# A nanobody against an Aquimarina DUF3887 protein

The target is a DUF3887 domain-containing protein from Aquimarina, possibly just one domain of it.

Target sequence: MRKLTYVLLLFGFHFGFAQTDADYDKSITTAIEAFKTGDEKKVFDLFSTDLQTTLSAEKIKELLTGTVKEFGAPSGEFDFMMEEEGVKRYLIQTDVDSFMLEIKLSGDLKITSFSVH

Starting nanobody: QVQLQESGGGLVQAGGSLRLSCAASGTIVSRHVTGWYRQAPGKEREFVAAIMIRGKTEYADSVKGRFTISRDNAKNTVYLQMNSLKPEDTAVYYCAVWIIDSRGRLLDKYWGQGTQVTVSS

Folding the sequences together gives this model.
């Protein structure tokens, strides 16, 4: 009636939901394409609900187009620079200069912080 | 070949100041993003400051208001003025340059050999 079951040794981890470098790379690549095309929906649809209420799609479109006007069109290259209080800052290369993108992902990979410096 | 040589490190009392220099050869610093990183013993290298091609500066929050990055294009040199130094600023400071092509593609990232900064209490 009852099997003797050995406890499975799990190689998994229970440190909570941690975002990987690959998750951030994917989100940055999506943001770069949004800057290149002026398509704010590509990043807005990835925003957490809270961020969507504070940073409207219209404001994101203005941010995307204004950034390209000031700094140039992204080339697709980026580099991680720093993290403070969970917000990551990336250097985004363009055809004529660079800018800093601040981004934070939640455990379910929604964007919770998004700004340009 | 790109070479970066840091200088200006040393021992200083808390509250003191130092100016680091990064002399570059094999590249033109005004055509690339340049910056400073630091690494304390047993810690990962961390960003300190950067200056963009058009001169905009960026800082880590821990150094804002105390450190100033600048460059002298005629000398092909990048500087880090460090004021109000604290013991937690103790680290090896590295100069960095992001070499990009005319289309903004990152070709390489180069580091200097580092200069030691030690802030005593």
């Amino acid at each position: 009636m009852r099997k003797l079951t050995y406890v499975l040794l799990l190689f998994g981890f229970h440190f909570g939901f941690a975002q990987t470098d690959a998750d951030y790379d994917k989100s940055i690549t999506t943001a770069i394409e949004a800057f290149k095309t002026g398509d704010e929906k590509k990043v807005f649809d990835l925003f957490s609900t809270d961020l969507q209420t504070t940073l409207s799609a219209e404001k994101i479109k203005e941010l995307l187009t204004g950034t390209v006007k000031e700094f140039g069109a992204p080339s697709g290259e980026f580099d991680f620079m720093m993290e403070e209080e969970g917000v990551k800052r990336y250097l985004i290369q363009t055809d004529v200069d660079s800018f800093m993108l601040e981004i934070k992902l939640s455990g379910d990979l929604k964007i919770t912080s998004f700004s340009v410096h | 070949q790109v070479q970066l040589q840091e200088s200006g490190g040393g021992l200083v009392q808390a509250g003191g100041s130092l100016r680091l220099s990064c002399a570059a050869s094999g590249t033109i610093v005004s055509r690339h993003v340049t910056g400073w990183y630091r690494q304390a013993p047993g810690k990962e290298r961390e960003f300190v400051a950067a200056i963009m091609i058009r001169g905009k500066t960026e800082y880590a929050d821990s150094v804002k208001g105390r450190f100033t990055i600048s460059r002298d294009n005629a000398k092909n040199t990048v500087y880090l003025q460090m004021n109000s130094l604290k013991p937690e600023d103790t680290a090896v400071y590295y100069c960095a340059v992001w070499i990009i092509d005319s289309r903004g593609r990152l070709l390489d990232k180069y580091w200097g050999q580092g200069t030691q900064v030690t802030v005593s209490s």

The site spans the target's strand residues, including D79, M81, R89, L91 and M100, nearby loops, and helical E70 and F71. Numbering is sequential along each chain, with no antibody scheme. All structures and effects on binding here are computed estimates, not measurements.

Each design is made from, and compared with, the best design so far. Edited residues are always the binder's, and the partners they touch are the target's.

## CDR2 beside F71 and M100

Q: Binder K56 rests against target F71 and hydrogen-bonds to the H117 backbone. What would you expect K56R to do to binding strength?

A: Probably nothing. Arginine keeps the positive charge and both contacts, although binder I53 and R54 lose backbone hydrogen bonds to target D97. The starting design stays.

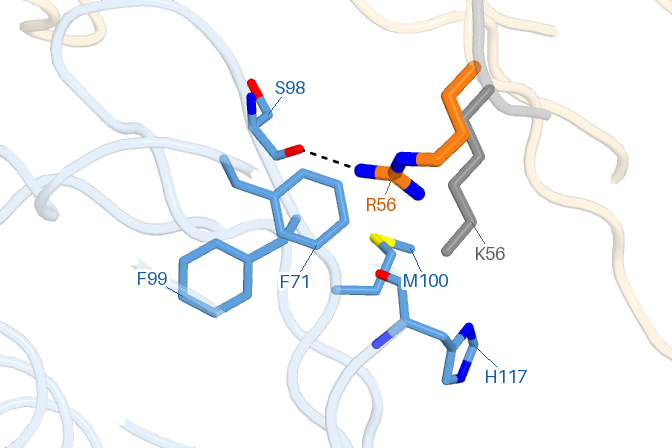
K56R near target F71 and H117, with the old side chain gray, the new one orange and target residues blue. Dashes in these pictures mark polar contacts in a single prediction; the text follows the consensus of the predictions, so the two can differ.

Q: Binder E58 lies against M100. How is predicted binding affected by E58D together with K56R?

A: Positively, and both edits are carried forward. D58 keeps M100 and adds a salt bridge with R89 and a hydrogen bond to H117, while R56 lets go of H117 and binder R54 loses its D97 salt bridge. Since K56R alone changed little, the shorter, better-placed acid likely explains the gain.

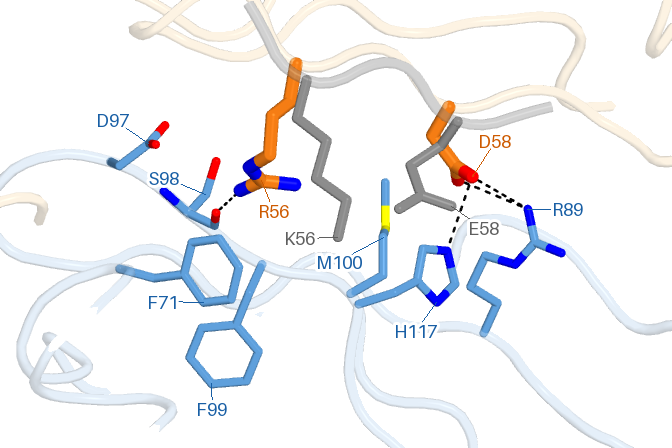
E58D and K56R near target F71, R89, M100 and H117.

Q: R56 leans on F71, while R105 in CDR3 only grazes S75 and E77. How do R56L and R105L alter modelled recognition of the target?

A: Recognition worsens sharply. The leucines still reach F71 and graze E77, so the contacts offer little explanation. Losing positive charge near an acidic surface may matter.

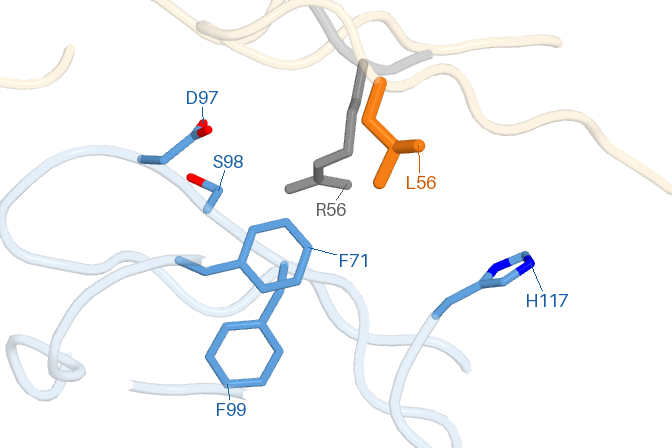
R56L near target F71 and D97.

## CDR3 along the strands and loops

Q: Binder W98 hydrogen-bonds to D79 and covers M81 and L91. Is W98M predicted to strengthen or weaken the complex?

A: It weakens it greatly. Methionine retains only L91, presumably because it lacks both the broad indole ring and its hydrogen-bond donor.

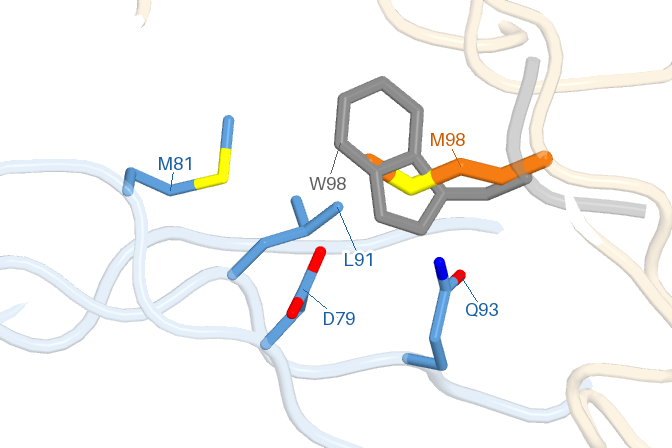
W98M near target D79, M81 and L91.

Q: Binder I100 sits against Q93. What would you expect I100T to do to binding strength?

A: Probably strengthen it greatly, and T100 joins the best design so far. It still touches Q93, with no new contact to explain the gain. A smaller, polar side chain may suit that polar neighbour.

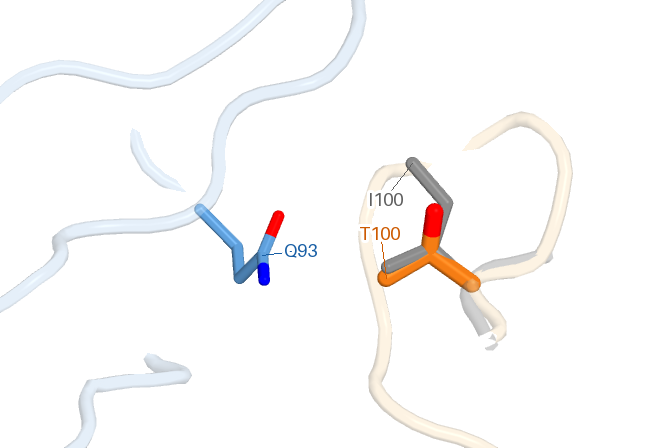
I100T beside target Q93.

Q: Binder G104 makes a backbone hydrogen bond to S75. How is predicted binding affected by G104E?

A: It isn't, really, and G104 stays. The glutamate finds no lasting partner, and the interface rearranges: binder T100 trades Q93 for E77, for instance, and binder L107 reaches F78. Gains and losses may cancel.

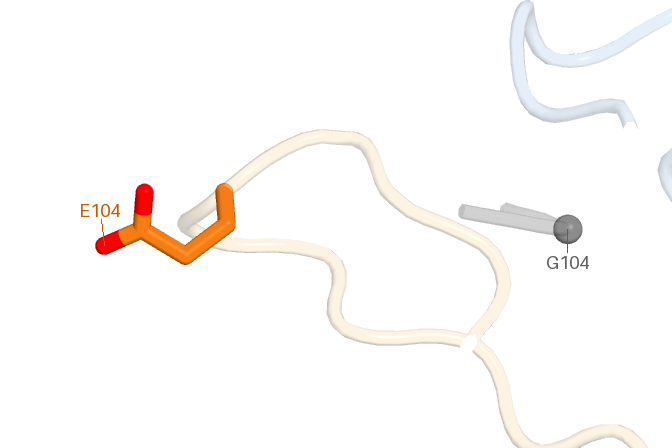
G104E, with the old binder laid onto the new pose and no target residue close enough to draw.

Q: Binder S102 only brushes D95. How does S102K alter modelled recognition?

A: Recognition is essentially unchanged, and the edit is dropped. Lysine also just brushes D95, apparently too loosely for a salt bridge.

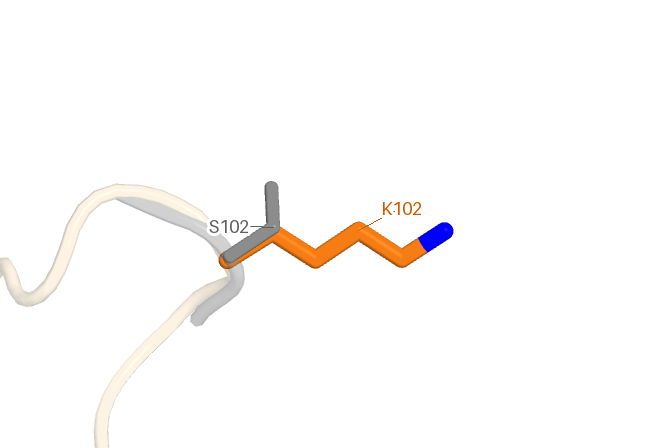
S102K, with no target residue close enough to draw.

## The surface around L91 and D95

Q: In CDR2, M52 lies on L91 and M100, while I53 touches D97 and hydrogen-bonds to it through the backbone. Are M52F and I53P predicted to strengthen or weaken the complex?

A: They strengthen it, and both are kept. F52 spreads across L91, D97, S98, F99 and M100. P53 still touches D97 but, lacking a backbone NH, loses the hydrogen bond. Wider aromatic packing or a stiffer loop could be responsible; neither edit is tested alone.

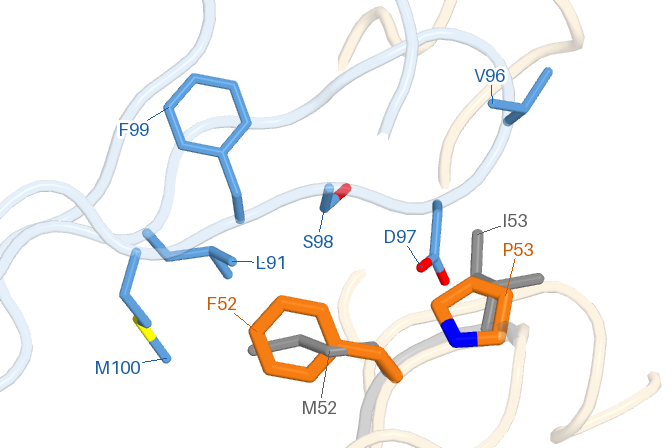
M52F and I53P near target L91, D97, F99 and M100.

Q: Binder S102 remains at the fringe of D95. What would you expect S102R to do to binding strength?

A: Probably nothing, so serine stays. Arginine hardly reaches D95 either, suggesting that this position lies outside the working interface.

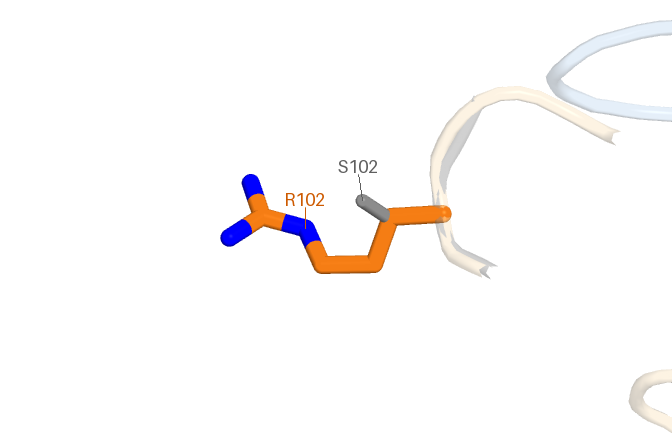
S102R, with no target residue near enough to show.

Q: Binder W98 still engages D79, M81 and L91. How is predicted binding affected by W98E?

A: Very negatively. Glutamate gains a hydrogen bond to Q93, but gives up the packing and brings negative charge close to D79. Repulsion probably compounds the loss of the ring.

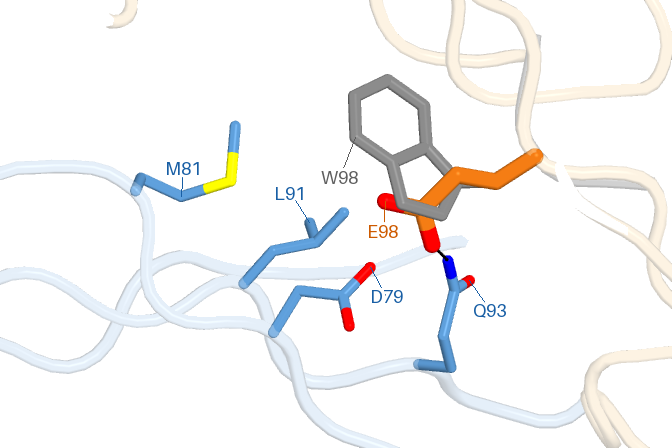
W98E near target D79, M81, L91 and Q93.

Q: Besides touching F71, binder R56 now forms a salt bridge with D97 and a hydrogen bond to the S98 backbone. W98 keeps its usual partners. How do R56Y and W98K alter modelled recognition?

A: Recognition becomes far worse, with no reliable placement of the binder. Lysine might seem to suit D79, but it cannot supply a flat ring, and tyrosine cannot form the D97 salt bridge. Either loss could contribute.

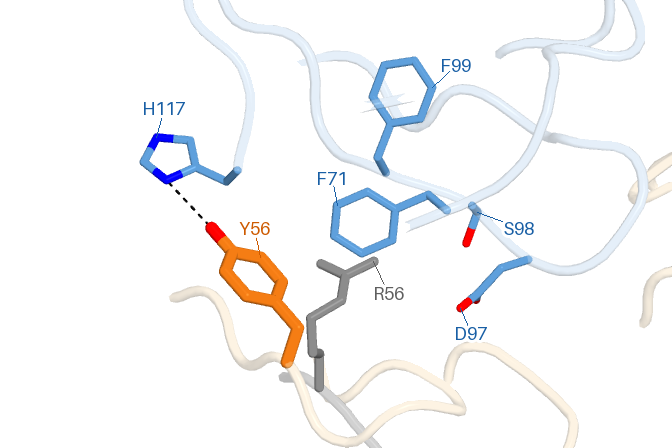
R56Y near target F71, D97 and S98.

Q: V33 in CDR1 touches L91, and R103 in CDR3 skims S75, T94 and D95. Are V33I and R103H predicted to strengthen or weaken the complex?

A: They weaken it greatly. The pose is too uncertain for contacts to explain why. Crowding at L91 and reduced positive charge are both possible.

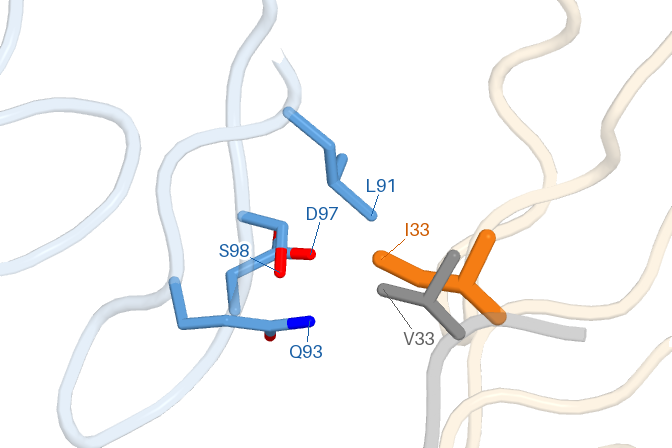
V33I near target L91 and Q93.

## CDR2 between D97 and R89

Q: Binder R54 hydrogen-bonds to the E70 backbone, lies against V96 and D97, and bonds to D97 through its own backbone. R56 engages F71, D97 and S98. What would you expect R54I and R56K to do to binding strength?

A: Probably weaken it greatly. I54 keeps only D97, and K56 only F71. Lysine and arginine were interchangeable at 56 earlier, but the loop has since changed, so polar contacts lost at either position may matter.

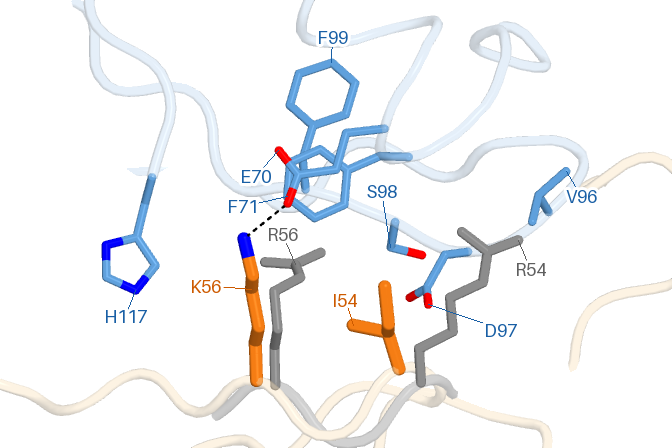
R54I and R56K near target E70, F71, V96 and D97.

Q: Binder P53 rests on D97, while D58 touches M100, forms a salt bridge with R89 and hydrogen-bonds to H117. How is predicted binding affected by P53L and D58T?

A: Very negatively. L53 scarcely reaches V96 and D97. T58 keeps M100, but has only a hydrogen bond to R89 and none to H117. Binder R54 also loses its packing, though it gains a D97 salt bridge. A shifted loop and the missing charge are both plausible causes.

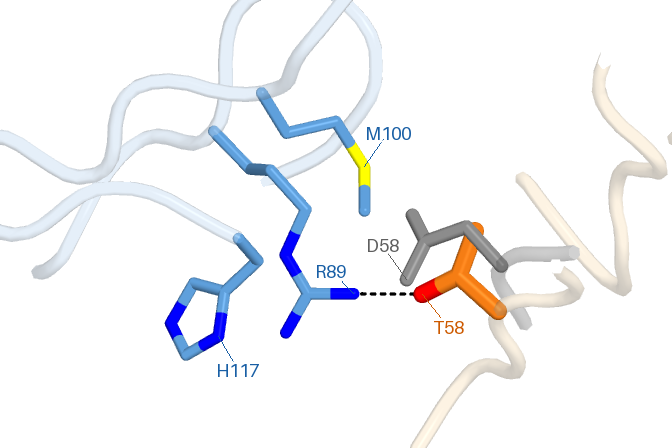
D58T near target R89, M100 and H117.

Q: Binder D58 has those same partners, and L106 in CDR3 lies against E77. How do D58E and L106Q alter modelled recognition?

A: Recognition worsens. E58 keeps M100 and the R89 salt bridge but misses H117, while Q106 largely slips off E77. Binder F52, P53 and R54 each lose some packing. This fits the earlier preference for aspartate, although L106Q may share the cost.

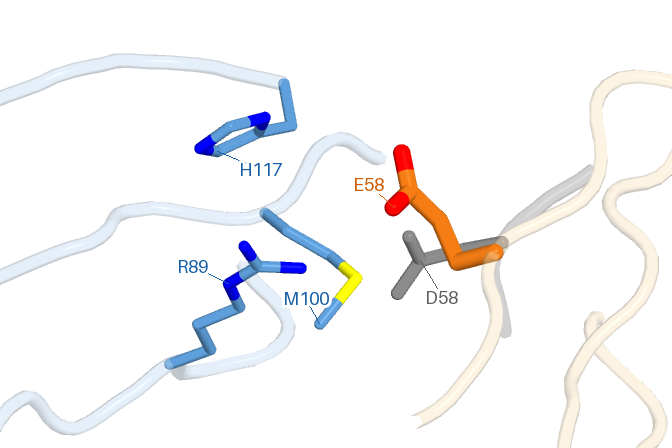
D58E near target R89, M100 and H117.

Q: Binder R56 engages F71, D97 and S98, and W98 engages D79, M81 and L91. Are R56I and W98L predicted to strengthen or weaken the complex?

A: They weaken it greatly, leaving no dependable pose. Both replacements are purely hydrophobic and cannot make the original side chains' polar contacts, a likely reason, though their separate effects are unknown.

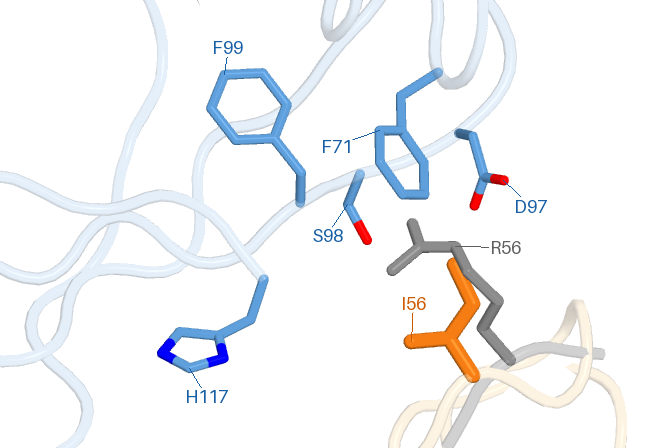
R56I near target F71, D97 and S98.

## What the target wants

The best design overall carries M52F, I53P, K56R, E58D and I100T. It is predicted to bind far better than the start, with a confidently modelled interface.

Final nanobody: QVQLQESGGGLVQAGGSLRLSCAASGTIVSRHVTGWYRQAPGKEREFVAAIFPRGRTDYADSVKGRFTISRDNAKNTVYLQMNSLKPEDTAVYYCAVWITDSRGRLLDKYWGQGTQVTVSS

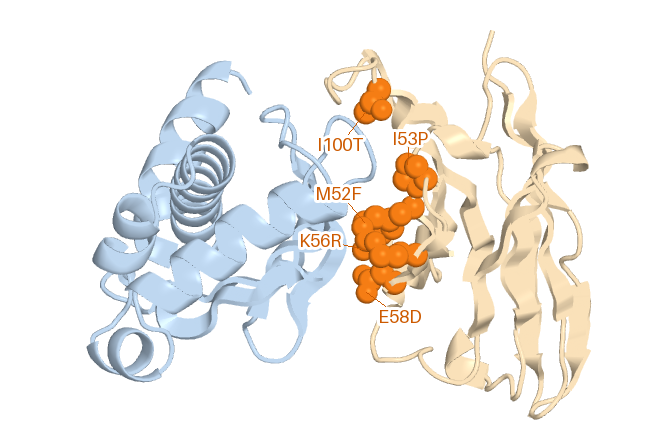
The final complex, with the target pale blue, the binder pale orange and side chains that differ from the start as orange spheres.

The predictions favor tryptophan at binder position 98, covering target M81 and L91 while bonding to D79, and small, polar threonine at 100 beside Q93. In CDR2, they favor aromatic F52 over the L91 and M100 patch, paired with P53; arginines at 54 and 56 facing E70, F71 and D97; and a short acid at 58 reaching both R89 and H117. Binder F47 on target M81 and M82, and binder K109 paired with D79, also belong to the interface but are untested.

They argue against replacing W98, particularly with an acid, and, less certainly because the edits come in pairs, against removing the charges at 54, 56 and 58 or combining V33I with R103H. Adding charge at 102 or 104 brings no predicted benefit.